Interviewer: The target is an archaeal ArnR1-like winged helix-turn-helix domain-containing protein: MSKTELNEDQRSILKALYKLAEPSGCKAIGEASQLSWRSVMGKMRGLSSQGLVEKPEKGKYIISEKGKEEIS

The starting minibinder is: SDGEVEEVLRIIKRAFRESSSEDEAQDRISEMIAARYPDGKALLRMLYALIRNRRRLRGLIGERRADRFVEHLNDMIEALEAVMAEQ

Where do they meet?

Designer: Binder helices 2 and 4 and a loop face the target's helical stretch from Trp37 to Ser49, along with its Lys27, Lys55 and Lys58. Nothing here is measured; every structure and binding effect is a model's prediction. Each candidate is built on the incumbent, the best design so far, and compared with it.

Interviewer: After the swaps Asp75Lys/Leu80Phe, does the binder hold the target more or less avidly?

Designer: Far less avidly, the model predicts. Asp75 pairs with target Arg45 and Lys55, and Leu80 rests on target Trp37. The candidate has no reliable pose, so charge repulsion and crowding are only guesses.

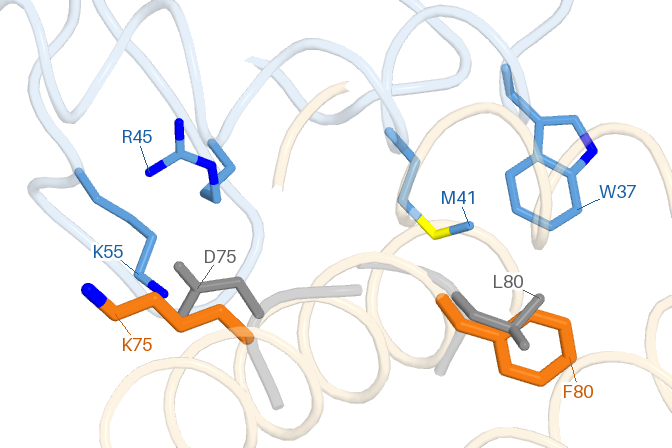
Asp75Lys/Leu80Phe near target Trp37, Met41, Arg45 and Lys55, with old side chains gray, new ones orange and target residues blue. Dashes in these pictures mark polar contacts in a single prediction; the text goes by what most predictions agree on, which may be fewer bonds.

Interviewer: Is Glu71Gln/Gln87Trp a poorer binder than the incumbent?

Designer: Yes, predicted poorer. Neutral Gln71 gives up the salt bridge to target Arg45, and binder Asp75 loses its own bridge there. Trp87 finds no lasting contact.

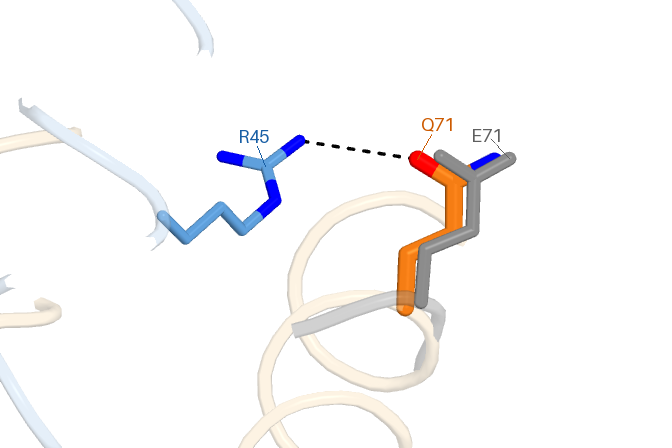
Glu71Gln beside target Arg45.

Interviewer: With Glu31Leu/Glu86Asp, does binding go down?

Designer: No, computed binding stays about level. Leu31 still touches target Ser39 but drops the hydrogen bond to it and the bridge to target Lys43, so those seem dispensable. Position 86 scarcely participates either way.

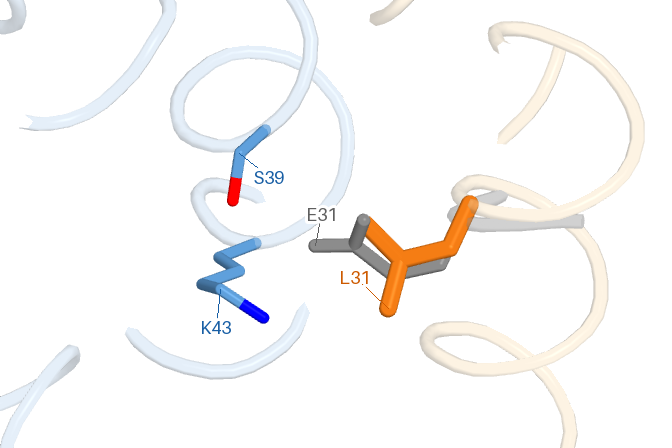
Glu31Leu beside target Ser39 and Lys43.

Interviewer: Does Ser30Asn/Tyr37His bind more or less avidly?

Designer: Less avidly, by prediction. Asn30 keeps serine's contacts with target Gly42, but the binder's loop loses its backbone hydrogen bond from position 37 to target Arg38. Some packing by binder Glu31 and His72 also goes.

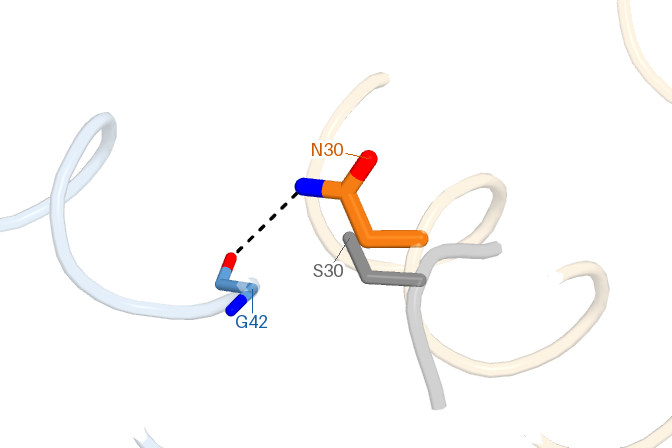
Ser30Asn beside target Gly42.

Interviewer: Is Gly40Asp/Ala79Asp a poorer binder?

Designer: No, it is predicted to be better and becomes the incumbent. Asp40, in helix 3, bridges to target Arg38, which glycine only grazes. Ala79 touches just Met41 on the target; Asp79 also packs against Cys26 and Tyr61, hydrogen-bonds to Tyr61 and bridges to Arg45. Matching acids to both arginines plausibly outweighs the contacts lost by binder Asp27 and Glu31.

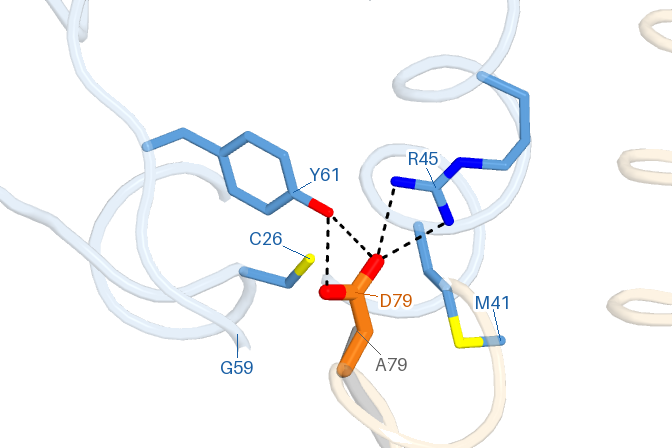
Ala79Asp among target Cys26, Met41, Arg45, Gly59 and Tyr61.

Interviewer: Does binding drop with Glu78Lys/Ala82Gly?

Designer: Yes, steeply in the model. Lys78 still lies against target Lys58 but cannot pair with target Lys55. Gly82 loses a marginal contact and may loosen the helix, while binder Asp79 slips off target Cys26 and Tyr61.

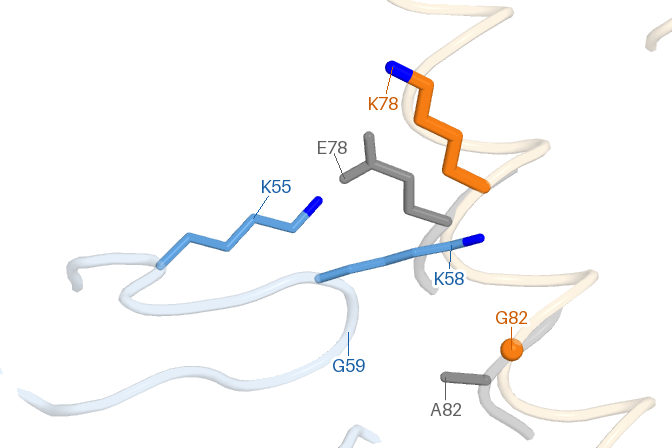
Glu78Lys/Ala82Gly near target Lys55, Lys58 and Gly59.

Interviewer: And Glu78Leu/Glu86Lys, more avid or less?

Designer: Much less avid, the prediction says. Leucine likewise keeps the packing on target Lys58 without the Lys55 bridge, suggesting that packing alone is insufficient. Lys86 loses a faint touch on target Lys27.

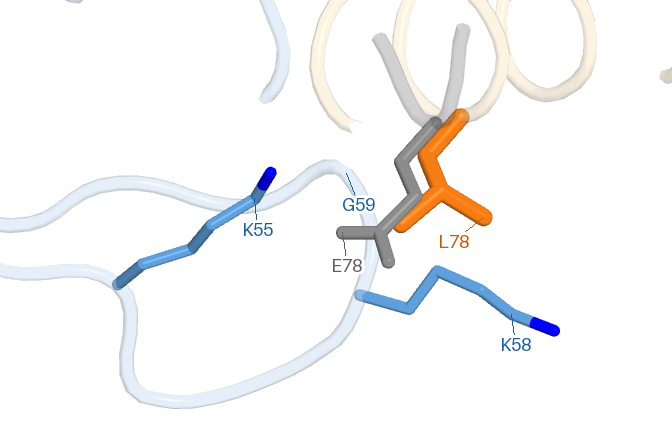
Glu78Leu near target Lys55, Lys58 and Gly59.

Interviewer: Is Ser30Gly/Glu31Asp weaker than the incumbent?

Designer: No, they are modelled as about equivalent, and the incumbent stays. Gly30 leaves target Gly42, but Asp31 keeps the bridge to target Lys43 and hydrogen-bonds to target Ser39. New contacts from binder Asp27 and His72 may compensate.

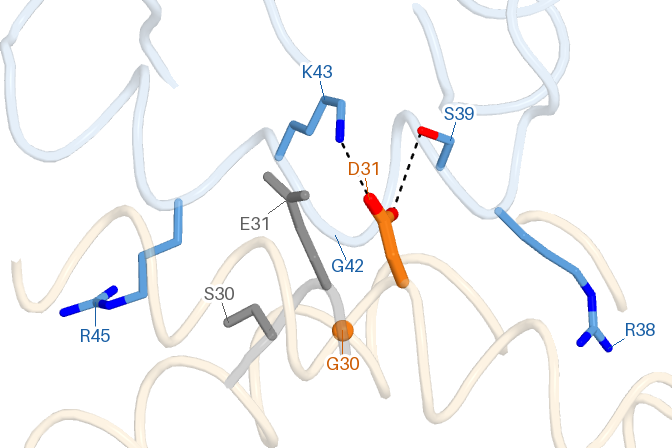
Ser30Gly/Glu31Asp near target Arg38, Ser39, Gly42, Lys43 and Arg45.

Interviewer: Does Glu31Trp/Asp79Thr lower binding?

Designer: Yes, the predicted fall is large. Trp31 loses hold of target Gly42 and Lys43. Thr79 packs against the target but lacks the Arg45 bridge and Tyr61 hydrogen bond. Since leucine at 31 is tolerated earlier, I suspect position 79, though tryptophan's bulk could contribute.

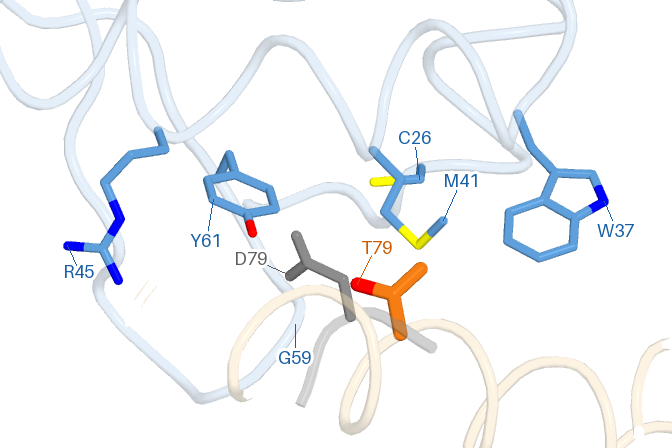
Asp79Thr among target Cys26, Trp37, Met41, Arg45, Gly59 and Tyr61.

Interviewer: After Ala34Lys/Val83Ser, is binding tighter or looser?

Designer: Looser, as computed. Lys34 keeps the backbone bond to target Arg38 and reaches target Met41, but brings positive charge to a basic surface. Ser83 stays on target Trp37 while losing Lys27, and binder Glu31 loses its salt bridge.

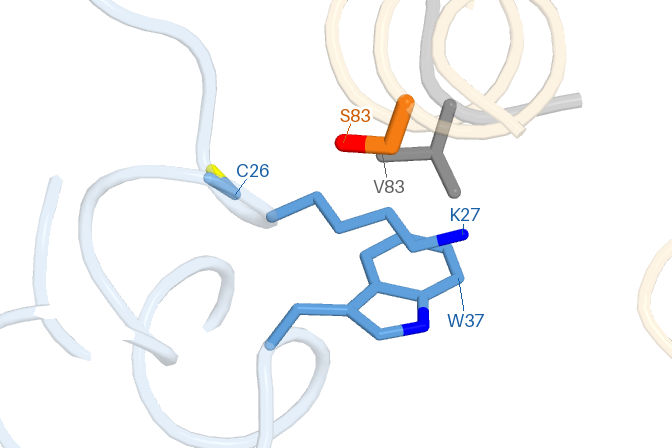
Val83Ser near target Cys26, Lys27 and Trp37.

Interviewer: Is Gln26Glu/Leu80Val a poorer binder?

Designer: No, the model prefers it, so both swaps carry forward. Val80 packs on target Met41 as well as Trp37, so the shorter, branched side chain may fit better. Position 26 has no stable contact before or after, though its new charge could suit the basic target.

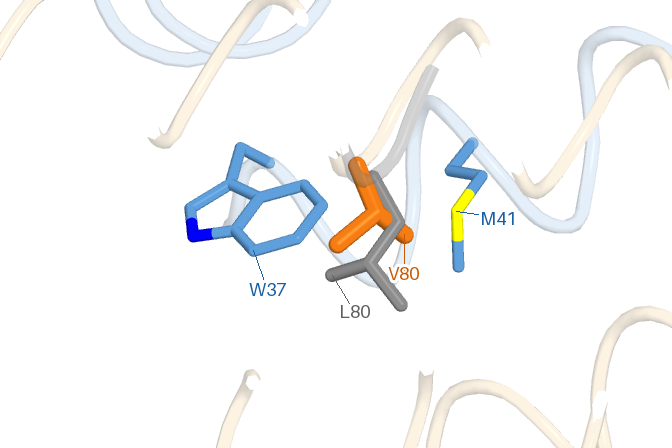
Leu80Val against target Trp37 and Met41.

Interviewer: Does binding go down with Glu78Arg/Val83Ser?

Designer: Yes, far down by prediction. Arg78 forfeits the bridge to target Lys55 and puts like charge beside target Lys58. Ser83 gains a hydrogen bond to target Lys27, but binder Val80 comes off target Trp37.

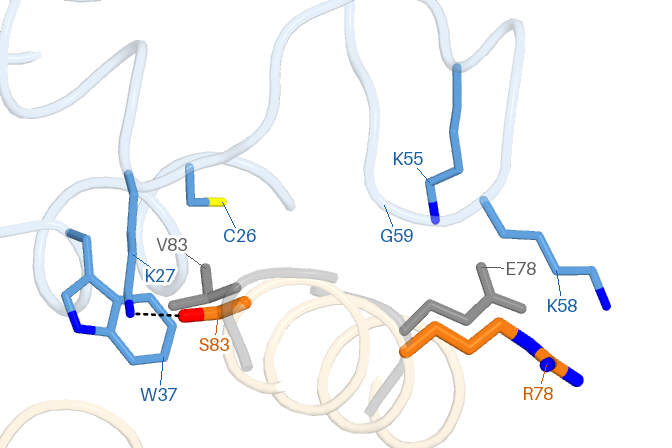
Glu78Arg/Val83Ser near target Cys26, Lys27, Trp37, Lys55, Lys58 and Gly59.

Interviewer: Does Glu78Ser/Glu86Tyr bind more or less avidly?

Designer: Far less avidly in the model, although Tyr86 packs on target Lys27. Ser78 hardly reaches target Lys55 or Lys58. Every replacement of Glu78 comes with a second swap, but the lost Lys55 bridge is the common thread.

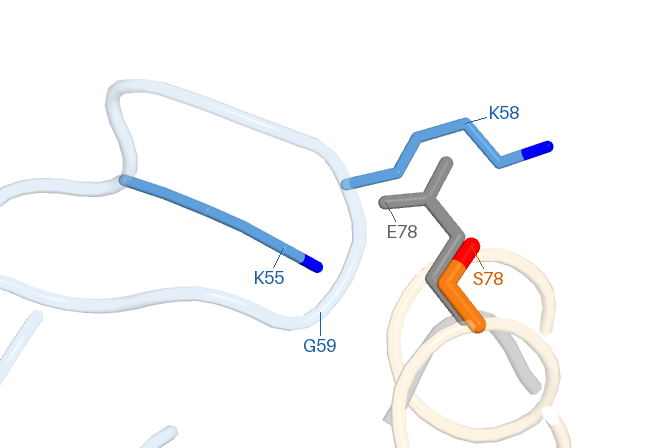
Glu78Ser near target Lys55, Lys58 and Gly59.

Interviewer: Is Glu31Gln/Asp40Asn poorer than the incumbent?

Designer: No, predicted about equal, and it is not adopted. The salt bridges to target Lys43 and Arg38 become hydrogen bonds, and Asn40 adds packing on target Trp37. Neutral polar groups apparently suffice here.

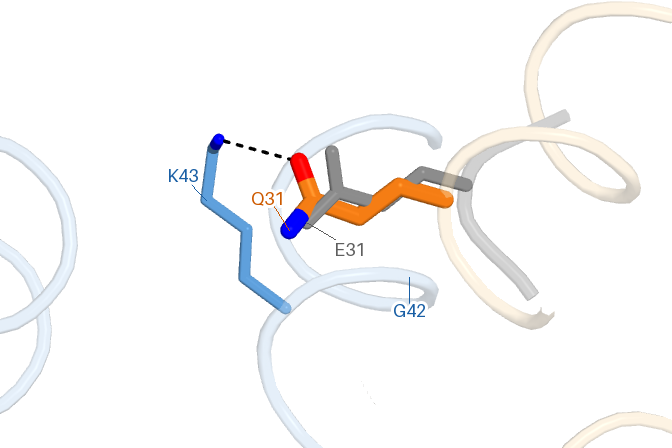
Glu31Gln beside target Gly42 and Lys43.

Interviewer: With Tyr37Phe/Asp39Ser, does binding decline?

Designer: No, predicted binding rises, making this the incumbent. Binder Phe37 keeps the backbone hydrogen bond to target Arg38, and binder Ser39 adds one where aspartate only brushes it. The loop may now cradle that arginine better.

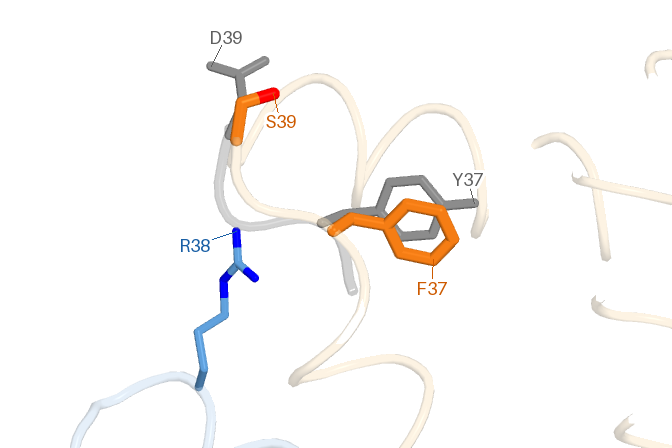
Tyr37Phe/Asp39Ser around target Arg38.

Interviewer: More avid or less after Ile29Val/Leu47Phe?

Designer: Apparently neither; the prediction barely moves, and the incumbent stands. Position 29 stays off the interface. Phe47 newly reaches target Met41, but binder Ser30 loses its packing, perhaps cancelling the gain.

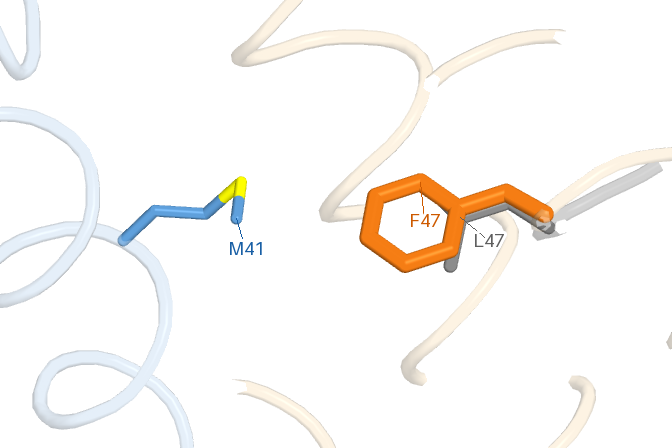
Leu47Phe beside target Met41.

Interviewer: Is Met76Leu/Ile77Val a poorer binder?

Designer: Yes, computed to be poorer. Met76 spans target Met41 and Arg45, whereas Leu76 reaches only Met41, and binder Asp79 loses its Arg45 bridge. New bridges from binder Asp23 and Glu26 seemingly don't make up for it. Position 77 stays off the interface.

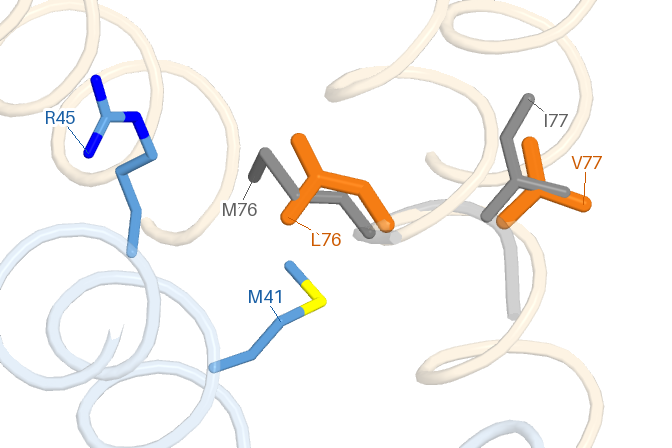
Met76Leu/Ile77Val near target Met41 and Arg45.

Interviewer: Does Ala34Ser/Leu47Phe reduce binding?

Designer: No, modelled binding holds about level, so neither swap is kept. Ser34 retains the backbone bond to target Arg38 and adds packing there. Phe47 again meets target Met41, and binder Ser30 again loses its packing.

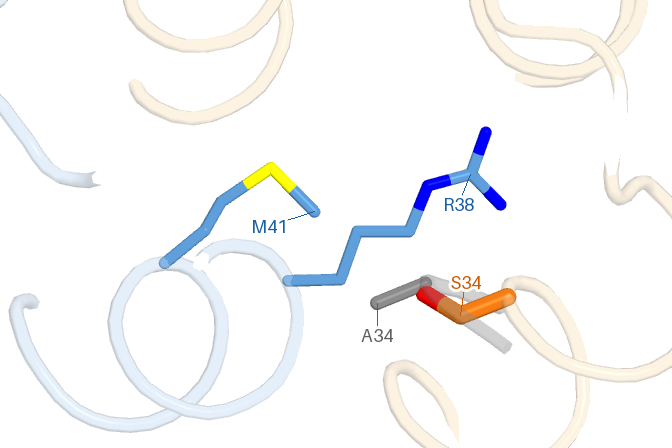
Ala34Ser near target Arg38 and Met41, with the old binder laid onto the new pose.

Interviewer: After Asp27Ser/Ala34Gln, is binding more or less avid?

Designer: Less avid, the model says. Ser27 loses the hydrogen bond to target Gly46's backbone. Gln34 adds packing on target Arg38 and Met41, yet binder Ser30 and Glu31 both leave target Gly42. A long residue at 34 may displace helix 2.

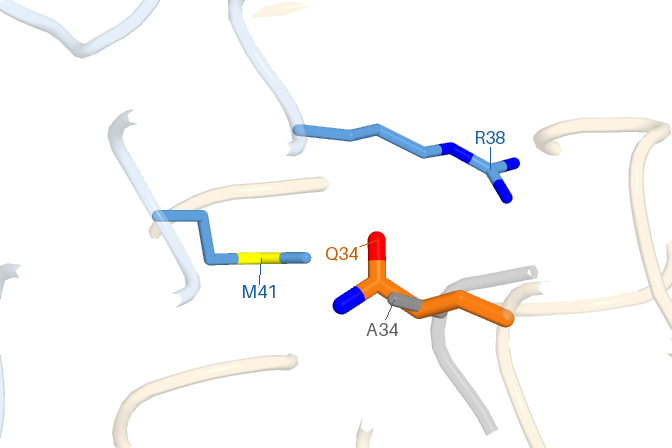
Ala34Gln near target Arg38 and Met41, with the old binder laid onto the new pose.

Interviewer: Which design comes out best?

Designer: The one carrying Gln26Glu/Tyr37Phe/Asp39Ser/Gly40Asp/Ala79Asp/Leu80Val, predicted to bind far better than the start, with a confidently modelled interface: SDGEVEEVLRIIKRAFRESSSEDEAEDRISEMIAARFPSDKALLRMLYALIRNRRRLRGLIGERRADRFVEHLNDMIEDVEAVMAEQ

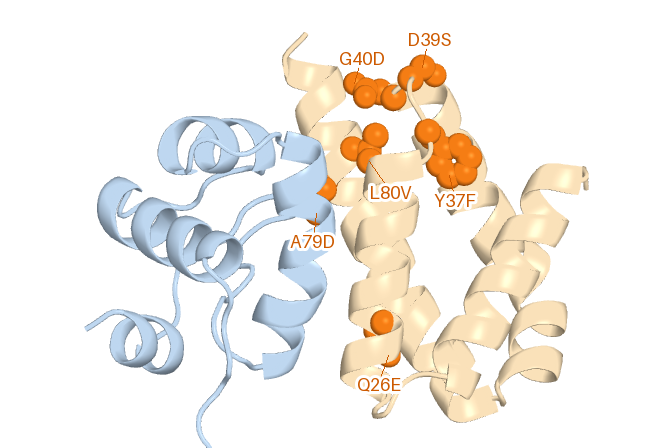
The final complex, target pale blue and binder pale orange, with side chains that differ from the start as orange spheres.

Interviewer: What does this target want from a binder?

Designer: The predictions favor acids on binder helix 4: Asp75 and Glu78 for target Lys55, and Asp79 for target Arg45 and Tyr61. Beside them, they favor hydrophobic Met76, Val80 and Val83 over the target's Met41 and Trp37. Target Arg38 is best served by backbone hydrogen bonds from binder positions 34, 37 and 39, plus an acid or amide at 40. Position 31 is fairly forgiving.

The models suggest avoiding positive charge at 75 or 78, loss of the acid at 78 or 79, long side chains at 34 and serine at 83. Because the swaps come in pairs, each single-position preference remains an inference.